# Side-chain substitutions in a minibinder against Kribbella RidA

The target is the enamine deaminase RidA from Kribbella, a member of the YjgF/YER057c/UK114 family.

Target sequence: MSIIRTNPSELHPTPGYHHVTKVQAETLVYLAGQCPLQPSGELASGGLEGQTAQVISNILTALESAGARPEQVVRTVIYVASPDREDLSAVWTQLNASPLGPAFTTASTLLGVAQLGFPGQLVEIDVTAAL

Starting sequence of the 73-residue minibinder: SAIEEIEREFVEALRNLVKILENARRKGIRLSEEERAGIRNLAERLKEGNLTGPYAEEFDRLVAEVERLLAEQ

Folding the sequences together gives this model.
């Protein structure tokens, strides 16, 4: 297995992620979009920060169940239901500063969206890993 | 300009790291090794930006501040 992350000099500098993640692996692990729901199905409290913490925990649980570590994440898509760019930056930093942090050196997309699927949902993250 | 916007993103990420580290200190929260490693890795990646434009002075100050706060953890 190999995972190679690069930033070509012809592309803009990036704040933490790499432009290119090249993978040679036997197994791909796709997580469903991870939502800020507790095991009970209840939305996590504490606004965007609290919901992001719950999504981090859920991703770690799902990765562990599949035998994957955060370093083996090869793609993320981060959706934030907010019109404010500062909220996107805060989520990005919170993710990087968590036990899931190594996942976000990979090819990553960060988007503001108008709505997410569950009532009151502010964040959702797609994760792909390679074994 | 596009360069100013890119530099603003680097500085904003550094400001957020400072907030996280200061909040943990103020609340007496000891960050885990994984959390500290994540902050260190992001700070190292941001430092590689080596900003020289309008945010360069703030960038340098924030890098130093993050490094100092991490050493206190």
């Amino acid at each position: 297995m190999s995972i190679i992350r690069t930033n070509p000099s012809e592309l803009h500098p990036t704040p933490g992620y790499h432009h290119v993640t090249k993978v040679q692996a036997e197994t791909l692990v796709y997580l469903a979009g991870q939502c800020p729901l507790q095991p009970s199905g209840e939305l996590a409290s504490g606004g965007l920060e609290g919901q992001t913490a719950q999504v981090i925990s859920n991703i770690l649980t799902a990765l562990e169940s599949a035998g994957a570590r955060p370093e083996q994440v090869v793609r993320t898509v981060i959706y934030v239901a907010s019109p404010d760019r500062e909220d996107l930056s805060a989520v990005w930093t919170q993710l990087n500063a968590s036990p899931l942090g190594p996942a976000f050196t990979t090819a990553s997309t960060l988007l503001g969206v108008a709505q997410l699927g569950f009532p009151g949902q502010l964040v959702e993250i797609d994760v792909t890993a390679a074994l | 300009s596009a360069i100013e916007e890119i530099e603003r993103e680097f500085v904003e990420a550094l400001r957020n790291l400072v907030k996280i580290l200061e909040n943990a200190r103020r609340k007496g929260i000891r960050l885990s090794e994984e959390e500290r490693a994540g902050i260190r890795n992001l700070a190292e990646r941001l430092k590689e930006g080596n900003l020289t434009g309008p945010y360069a002075e703030e960038f340098d100050r924030l890098v130093a501040e993050v490094e100092r706060l991490l050493a206190e953890q």

The site combines a target loop around P13 to Y17 with a helical stretch around S89 to A97 and the following loop at S98 and P99. The binder meets it with helices 1 and 2. All structures and binding effects here are model predictions, not experimental findings.

Each candidate is compared with the reference, the best design so far, which is initially the starting design.

## L42→A

Binder L42, in helix 2, packs against target N96. Shortening it to alanine is predicted to make no difference to binding, and leucine is retained. A42 touches N96 and A97. Elsewhere, binder N16 gains hydrogen bonds to the target while binder I20 and E35 lose packing, changes that may offset each other.

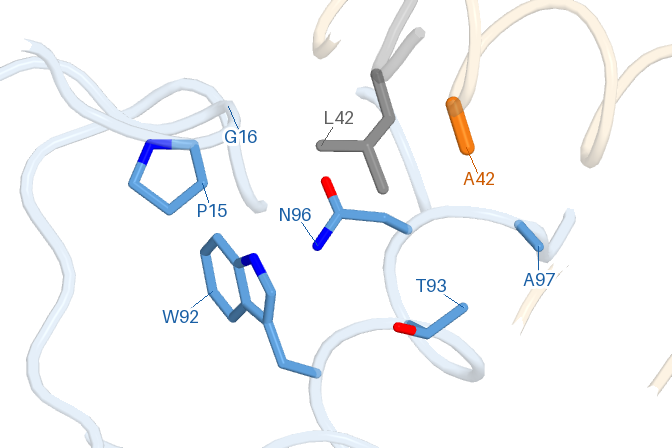
L42→A near target W92, T93, N96 and A97, with the old side chain gray, the new one orange and target residues blue. In every panel, a dashed line is a polar contact in that particular model; the text follows the consensus of the predictions, so the two can differ.

## N16→T

Binder N16, in helix 1, hydrogen-bonds to target S89 and rests against T93. Computationally, the threonine candidate binds less favorably than the reference and is dropped. It has no reliable bound pose. Threonine is short, branched and less suited to helices, so it may fail to reproduce the reach and geometry of the asparagine amide.

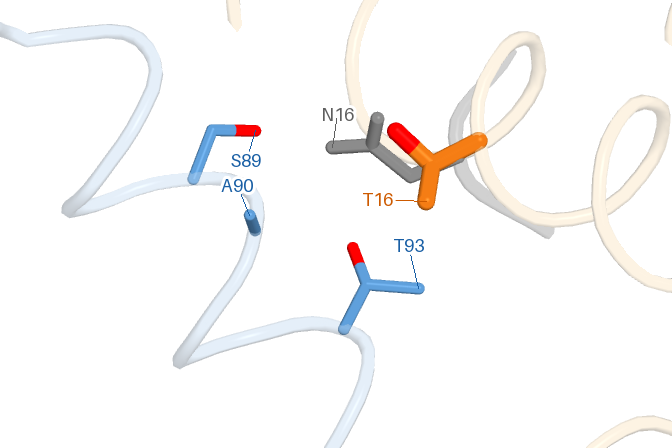
N16→T beside target S89, A90 and T93.

## E34→W

Binder E34, in helix 2, lies against target P99. With tryptophan here, the modelled interaction is undermined, and the substitution is discarded. The candidate cannot be placed on the target with confidence. Aromatic rings often stack well on proline, but a large hydrophobic group may be hard to accommodate beside this loop.

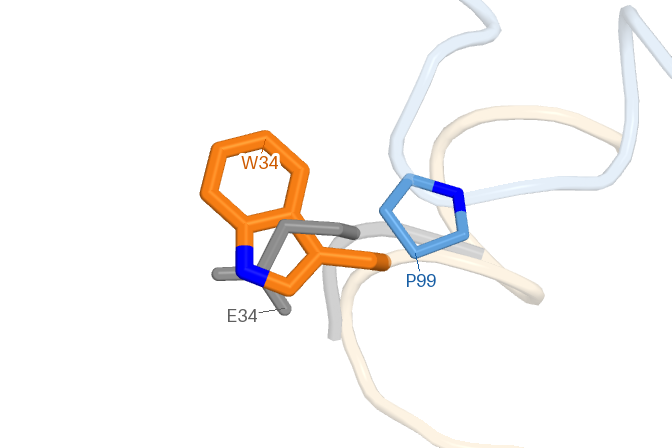
E34→W beside target P99.

## F10→I

Binder F10, in helix 1, covers target P13, T14 and P15. Isoleucine is predicted to make the binder bind worse, so F10 stays. No dependable pose emerges. A flat ring probably covers this proline-rich loop in a way that a smaller, branched side chain cannot, although both are hydrophobic.

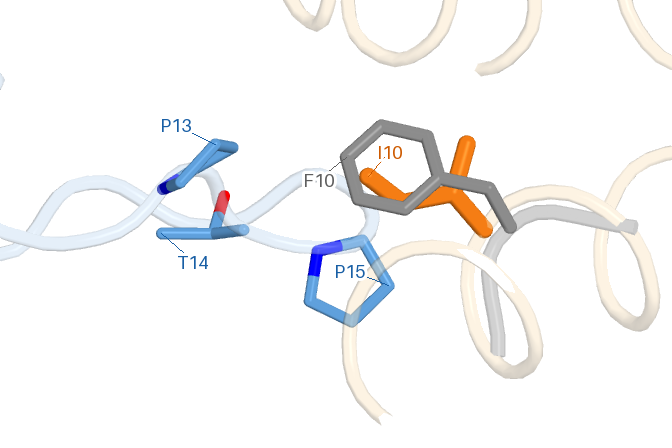
F10→I against target P13, T14 and P15.

## E12→Y

Binder E12, in helix 1, touches target S89 and E86, the latter bringing like charges together. The tyrosine candidate is computed to bind comparably to the reference and is not adopted. Y12 touches the same residues without the charge conflict, but binder R45 loses its hydrogen bond to target T14. The repulsion may be minor, or its relief may be cancelled by shifts elsewhere.

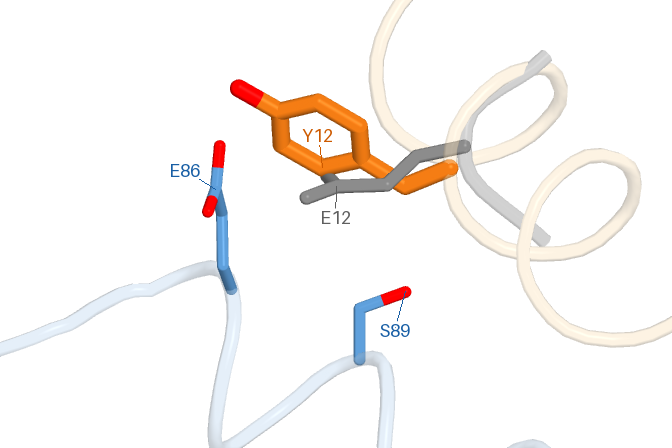
E12→Y beside target E86 and S89.

## N23→K

Binder N23, in helix 1, has no consistent contact with the target. Lysine reinforces the predicted interaction, and this candidate becomes the reference. K23 forms a salt bridge with target E49, plausibly because its long, positively charged side chain reaches an acid that asparagine leaves unused. Binder I6 also gains packing on target H12, and binder N16 bonds to the S89 backbone, while binder R45 loses its bonds to T14 and the Y17 backbone.

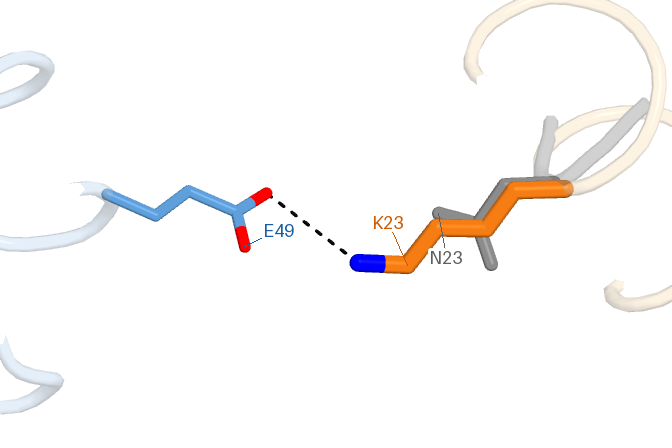
N23→K beside target E49.

## R45→Q

In the new reference, binder R45 in helix 2 hydrogen-bonds to target N96, T105 and the G16 backbone, and packs on G16 and T105. Glutamine is expected to leave binding much the same, and arginine is kept. Q45 preserves only the contacts with G16. The more distant bonds of arginine therefore seem to add little, perhaps because water competes for them.

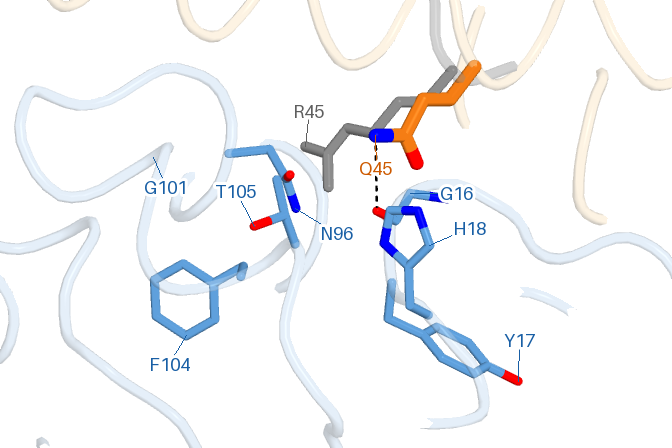
R45→Q near target G16, N96 and T105.

## L42→M

Binder L42 now packs against target T93 and N96. In the model, the methionine candidate binds unfavorably compared with the reference and is set aside. M42 touches the same residues, so the contacts do not explain the loss. Methionine is more flexible and may cost more to hold in place without covering any new surface.

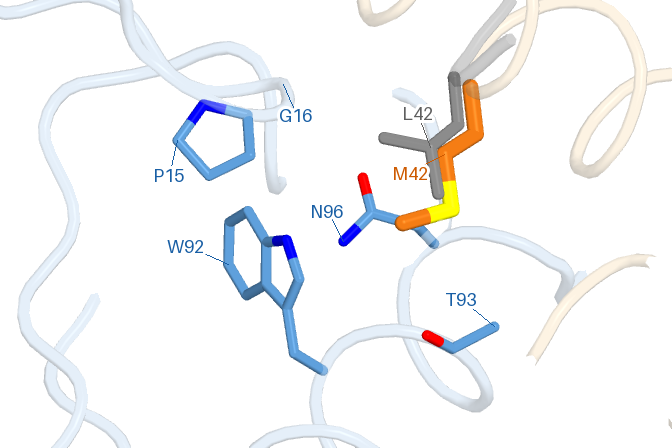
L42→M near target W92, T93 and N96.

## E34→L

Leucine replaces binder E34, whose partner is still target P99. The predicted interaction is weakened, and the reference stands. L34 also rests on P99, leaving no lost contact to blame. Together with the tryptophan result, this suggests that hydrophobic bulk is unwelcome here.

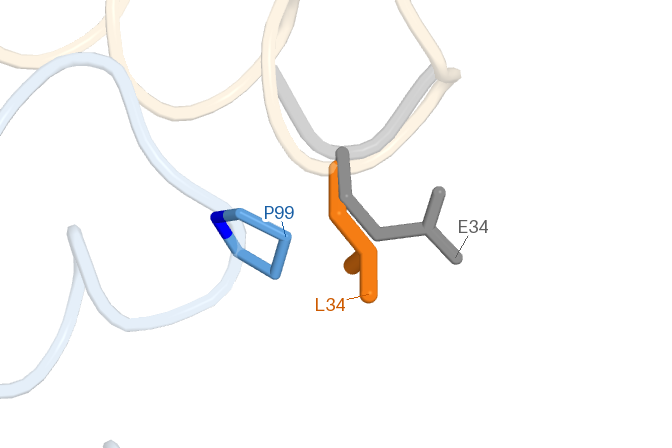
E34→L beside target P99.

## E34→A

Alanine trims the same binder side chain, which lies on target P99, to a methyl group. Binding is predicted to be essentially unchanged, and E34 remains. A34 still reaches P99. The glutamate charge thus appears dispensable, so its removal is unlikely to be the whole reason for the leucine and tryptophan results.

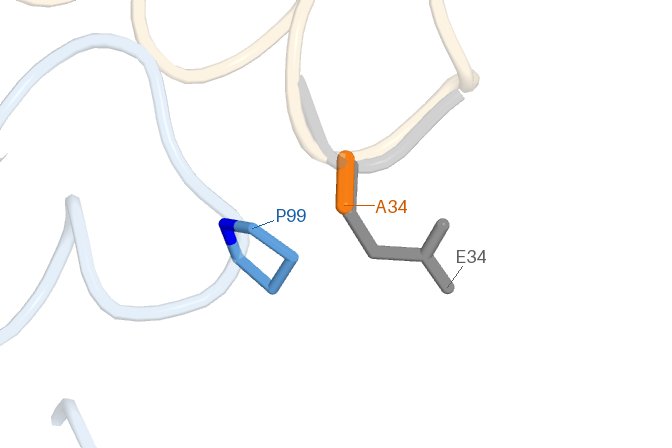
E34→A beside target P99.

## E35→D

Binder E35, in helix 2, only grazes target A97, S98 and P99 in this reference. Computationally, the aspartate candidate binds less well and is not kept. D35 is just as loosely engaged, and binder N16 even gains a hydrogen bond to target T93, so the contacts offer no explanation. Aspartate's weaker preference for helices is a possible cause.

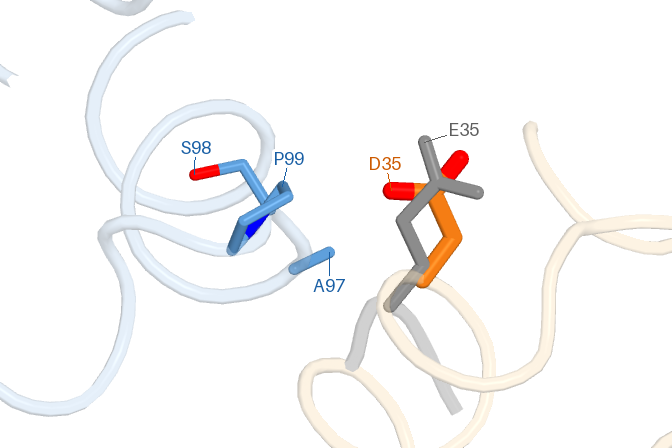
E35→D near target A97, S98 and P99.

## G38→A

Binder G38, in helix 2, makes only faint contact with target N96 and A97. Alanine greatly strengthens the modelled interaction, and the new reference carries N23→K + G38→A. A38 packs against A97, while a salt bridge between binder E5 and target R85 disappears. The added methyl probably fills a small gap, and replacing glycine should also steady the helix.

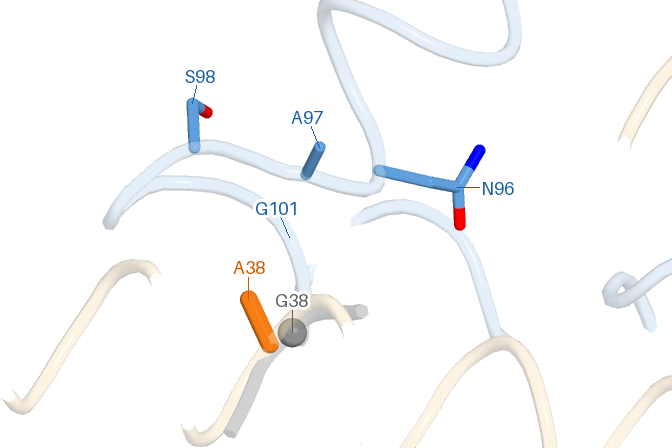
G38→A near target N96, A97 and S98.

## E35→D with A38 present

In this reference, binder E35 packs against target P99. Aspartate is predicted to make binding far worse and is rejected. D35 only brushes A97, S98 and P99. Binder A38 gains contact with S98, but binder I20 loses contact with target T93. Since the charge is unchanged, the likely causes are shorter reach and the helix penalty that may also underlie the earlier aspartate result.

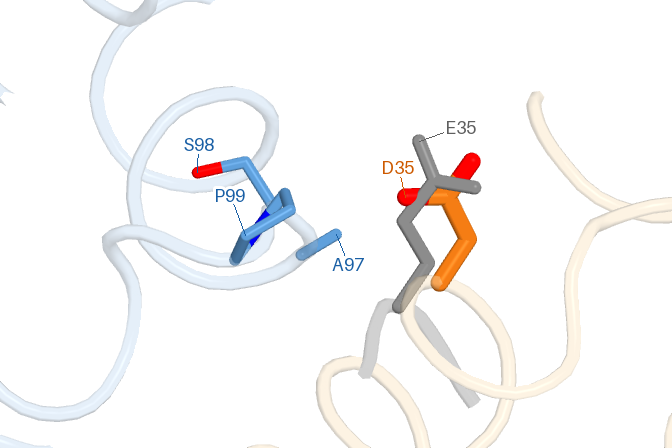
E35→D in the A38-containing binder, near target A97, S98 and P99.

## L17→N

Binder L17, in helix 1, packs against target T93. The asparagine candidate is computed to bind far less favorably than the reference, so leucine stays. The model finds no convincing bound arrangement. An amide in place of leucine probably leaves polar atoms without partners in a hydrophobic contact, and may also disturb the binder's own packing.

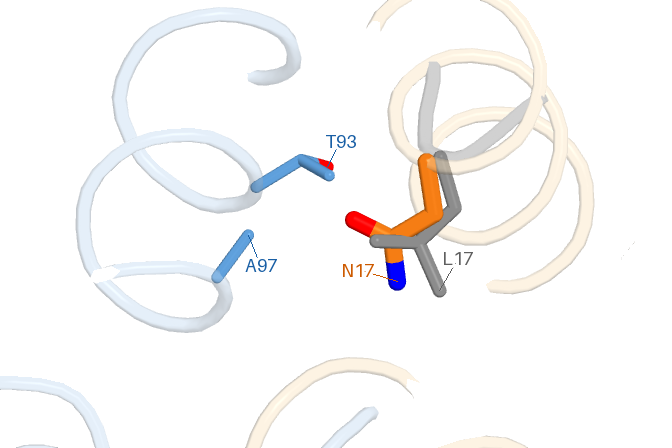
L17→N laid onto the earlier design's pose, near target T93 and A97.

## L42→F

Binder L42 contacts target N96 in the current reference. With phenylalanine, the predicted interaction is reinforced, and the substitution joins K23 and A38 in the reference. F42 packs against W92, T93 and N96. Neither alanine nor methionine reached W92, which suggests that a broad, rigid ring spans this surface better, although those substitutions were tested in earlier backgrounds.

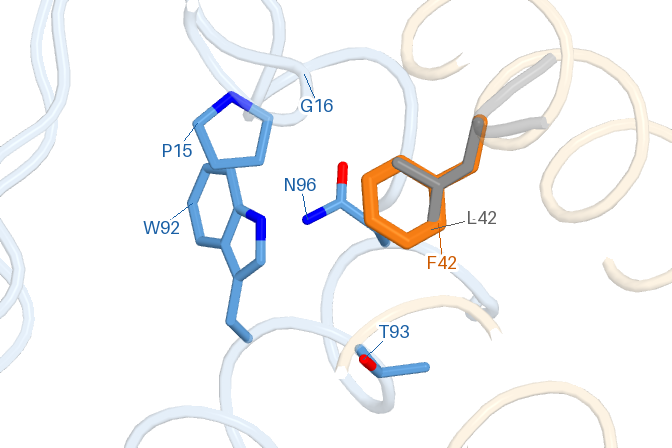
L42→F near target W92, T93 and N96.

## N16→D

Binder N16 now hydrogen-bonds to both the side chain and the backbone of target S89, and packs on T93. Aspartate is expected to make binding worse and is not retained. D16 keeps the side-chain bond and the packing but loses the backbone bond, probably because a carboxylate cannot donate to a carbonyl. Binder R8 also comes close to the like-charged target R85. As with threonine, the loss points to a need for the amide.

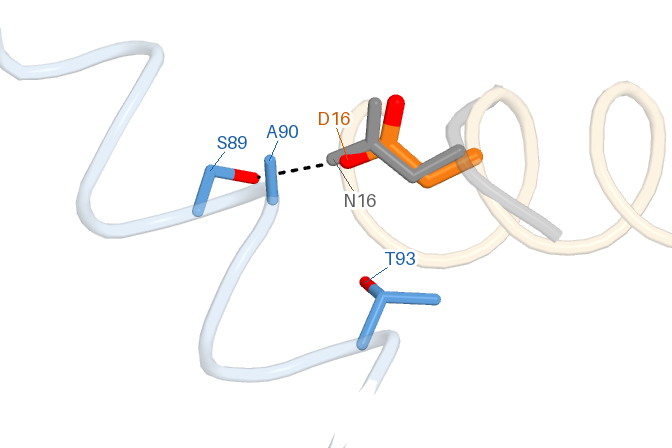
N16→D beside target S89, A90 and T93.

## A13→P

Binder A13, in helix 1, hydrogen-bonds through its backbone to target T93. In the model, the proline candidate binds about as well as the reference, which is left unchanged. Binder P13 lightly touches target S89, W92 and T93, and binder N16 gains a bond to T93. The K23 salt bridge to target E49 and the F42 contact with T93 are lost. Proline usually disrupts helices, and these contacts do not account for its being tolerated.

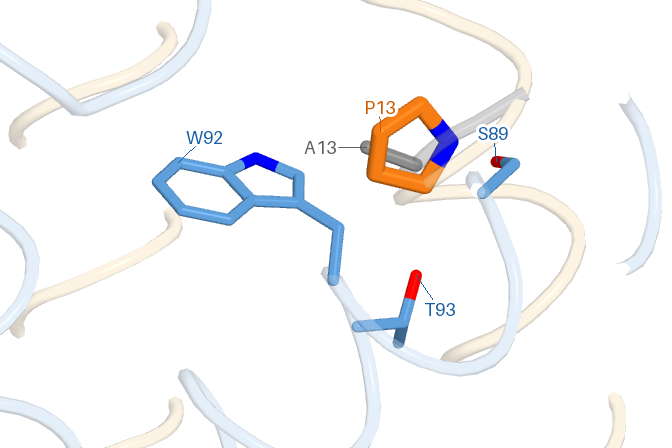
A13→P near target S89, W92 and T93.

## E9→M

Binder E9, in helix 1, began in a salt bridge with target R85 but now only skims target P15. Methionine leaves the predicted interaction undisturbed and is not carried forward. M9 makes glancing contact with P15 and R85. Neither side chain is closely engaged, which probably explains the indifference.

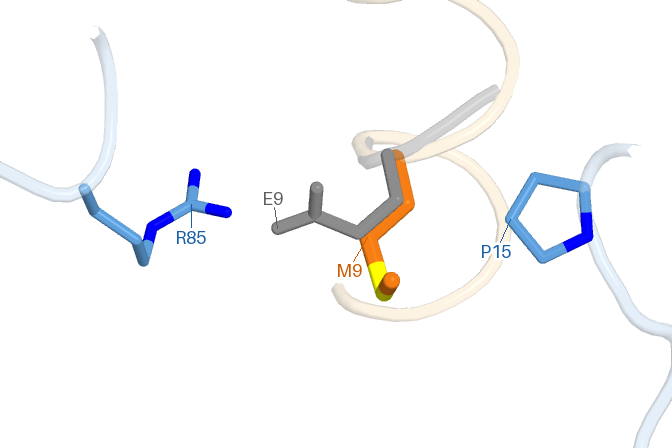
E9→M near target P15 and R85.

## The resulting design

The best design carries N23→K + G38→A + L42→F. It is predicted to bind far better than the starting design, with a confidently modelled interface. G38→A gives the largest predicted step.

Final sequence: SAIEEIEREFVEALRNLVKILEKARRKGIRLSEEERAAIRNFAERLKEGNLTGPYAEEFDRLVAEVERLLAEQ

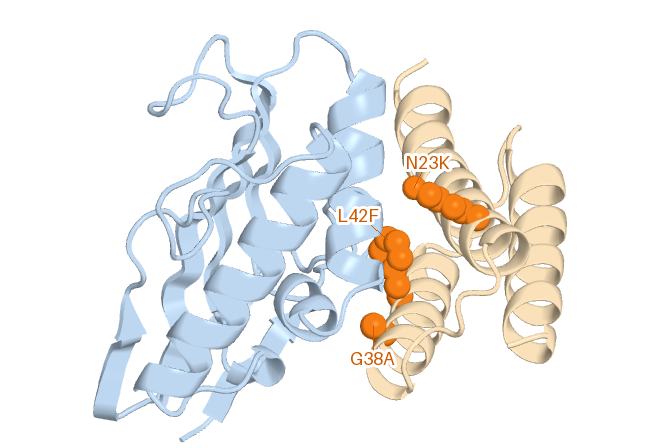
The final complex, with the target pale blue, the binder pale orange and the side chains that differ from the start shown as orange spheres.

## What the target favors

The predictions favor close packing along the target helix from W92 to A97. On the binder, this means hydrophobic leucine at 17 against T93, a small alanine at 38 against A97, and an aromatic ring at 42 across W92, T93 and N96. Binder F10 supplies another ring for the target's P13 to P15 loop. Binder I6, I39 and L46 also pack at the interface, but are untested.

The preferred polar groups are an asparagine amide at binder position 16 for target S89, lysine at 23 for target E49, and glutamate at 35, long enough to reach target P99. Binder positions 9, 12, 13 and 45 tolerate the substitutions tried without predicted gain, as does 34 with alanine.

The predictions argue against isoleucine at binder position 10, threonine or aspartate at 16, asparagine at 17, bulky hydrophobic residues at 34, aspartate at 35, glycine at 38 and methionine at 42.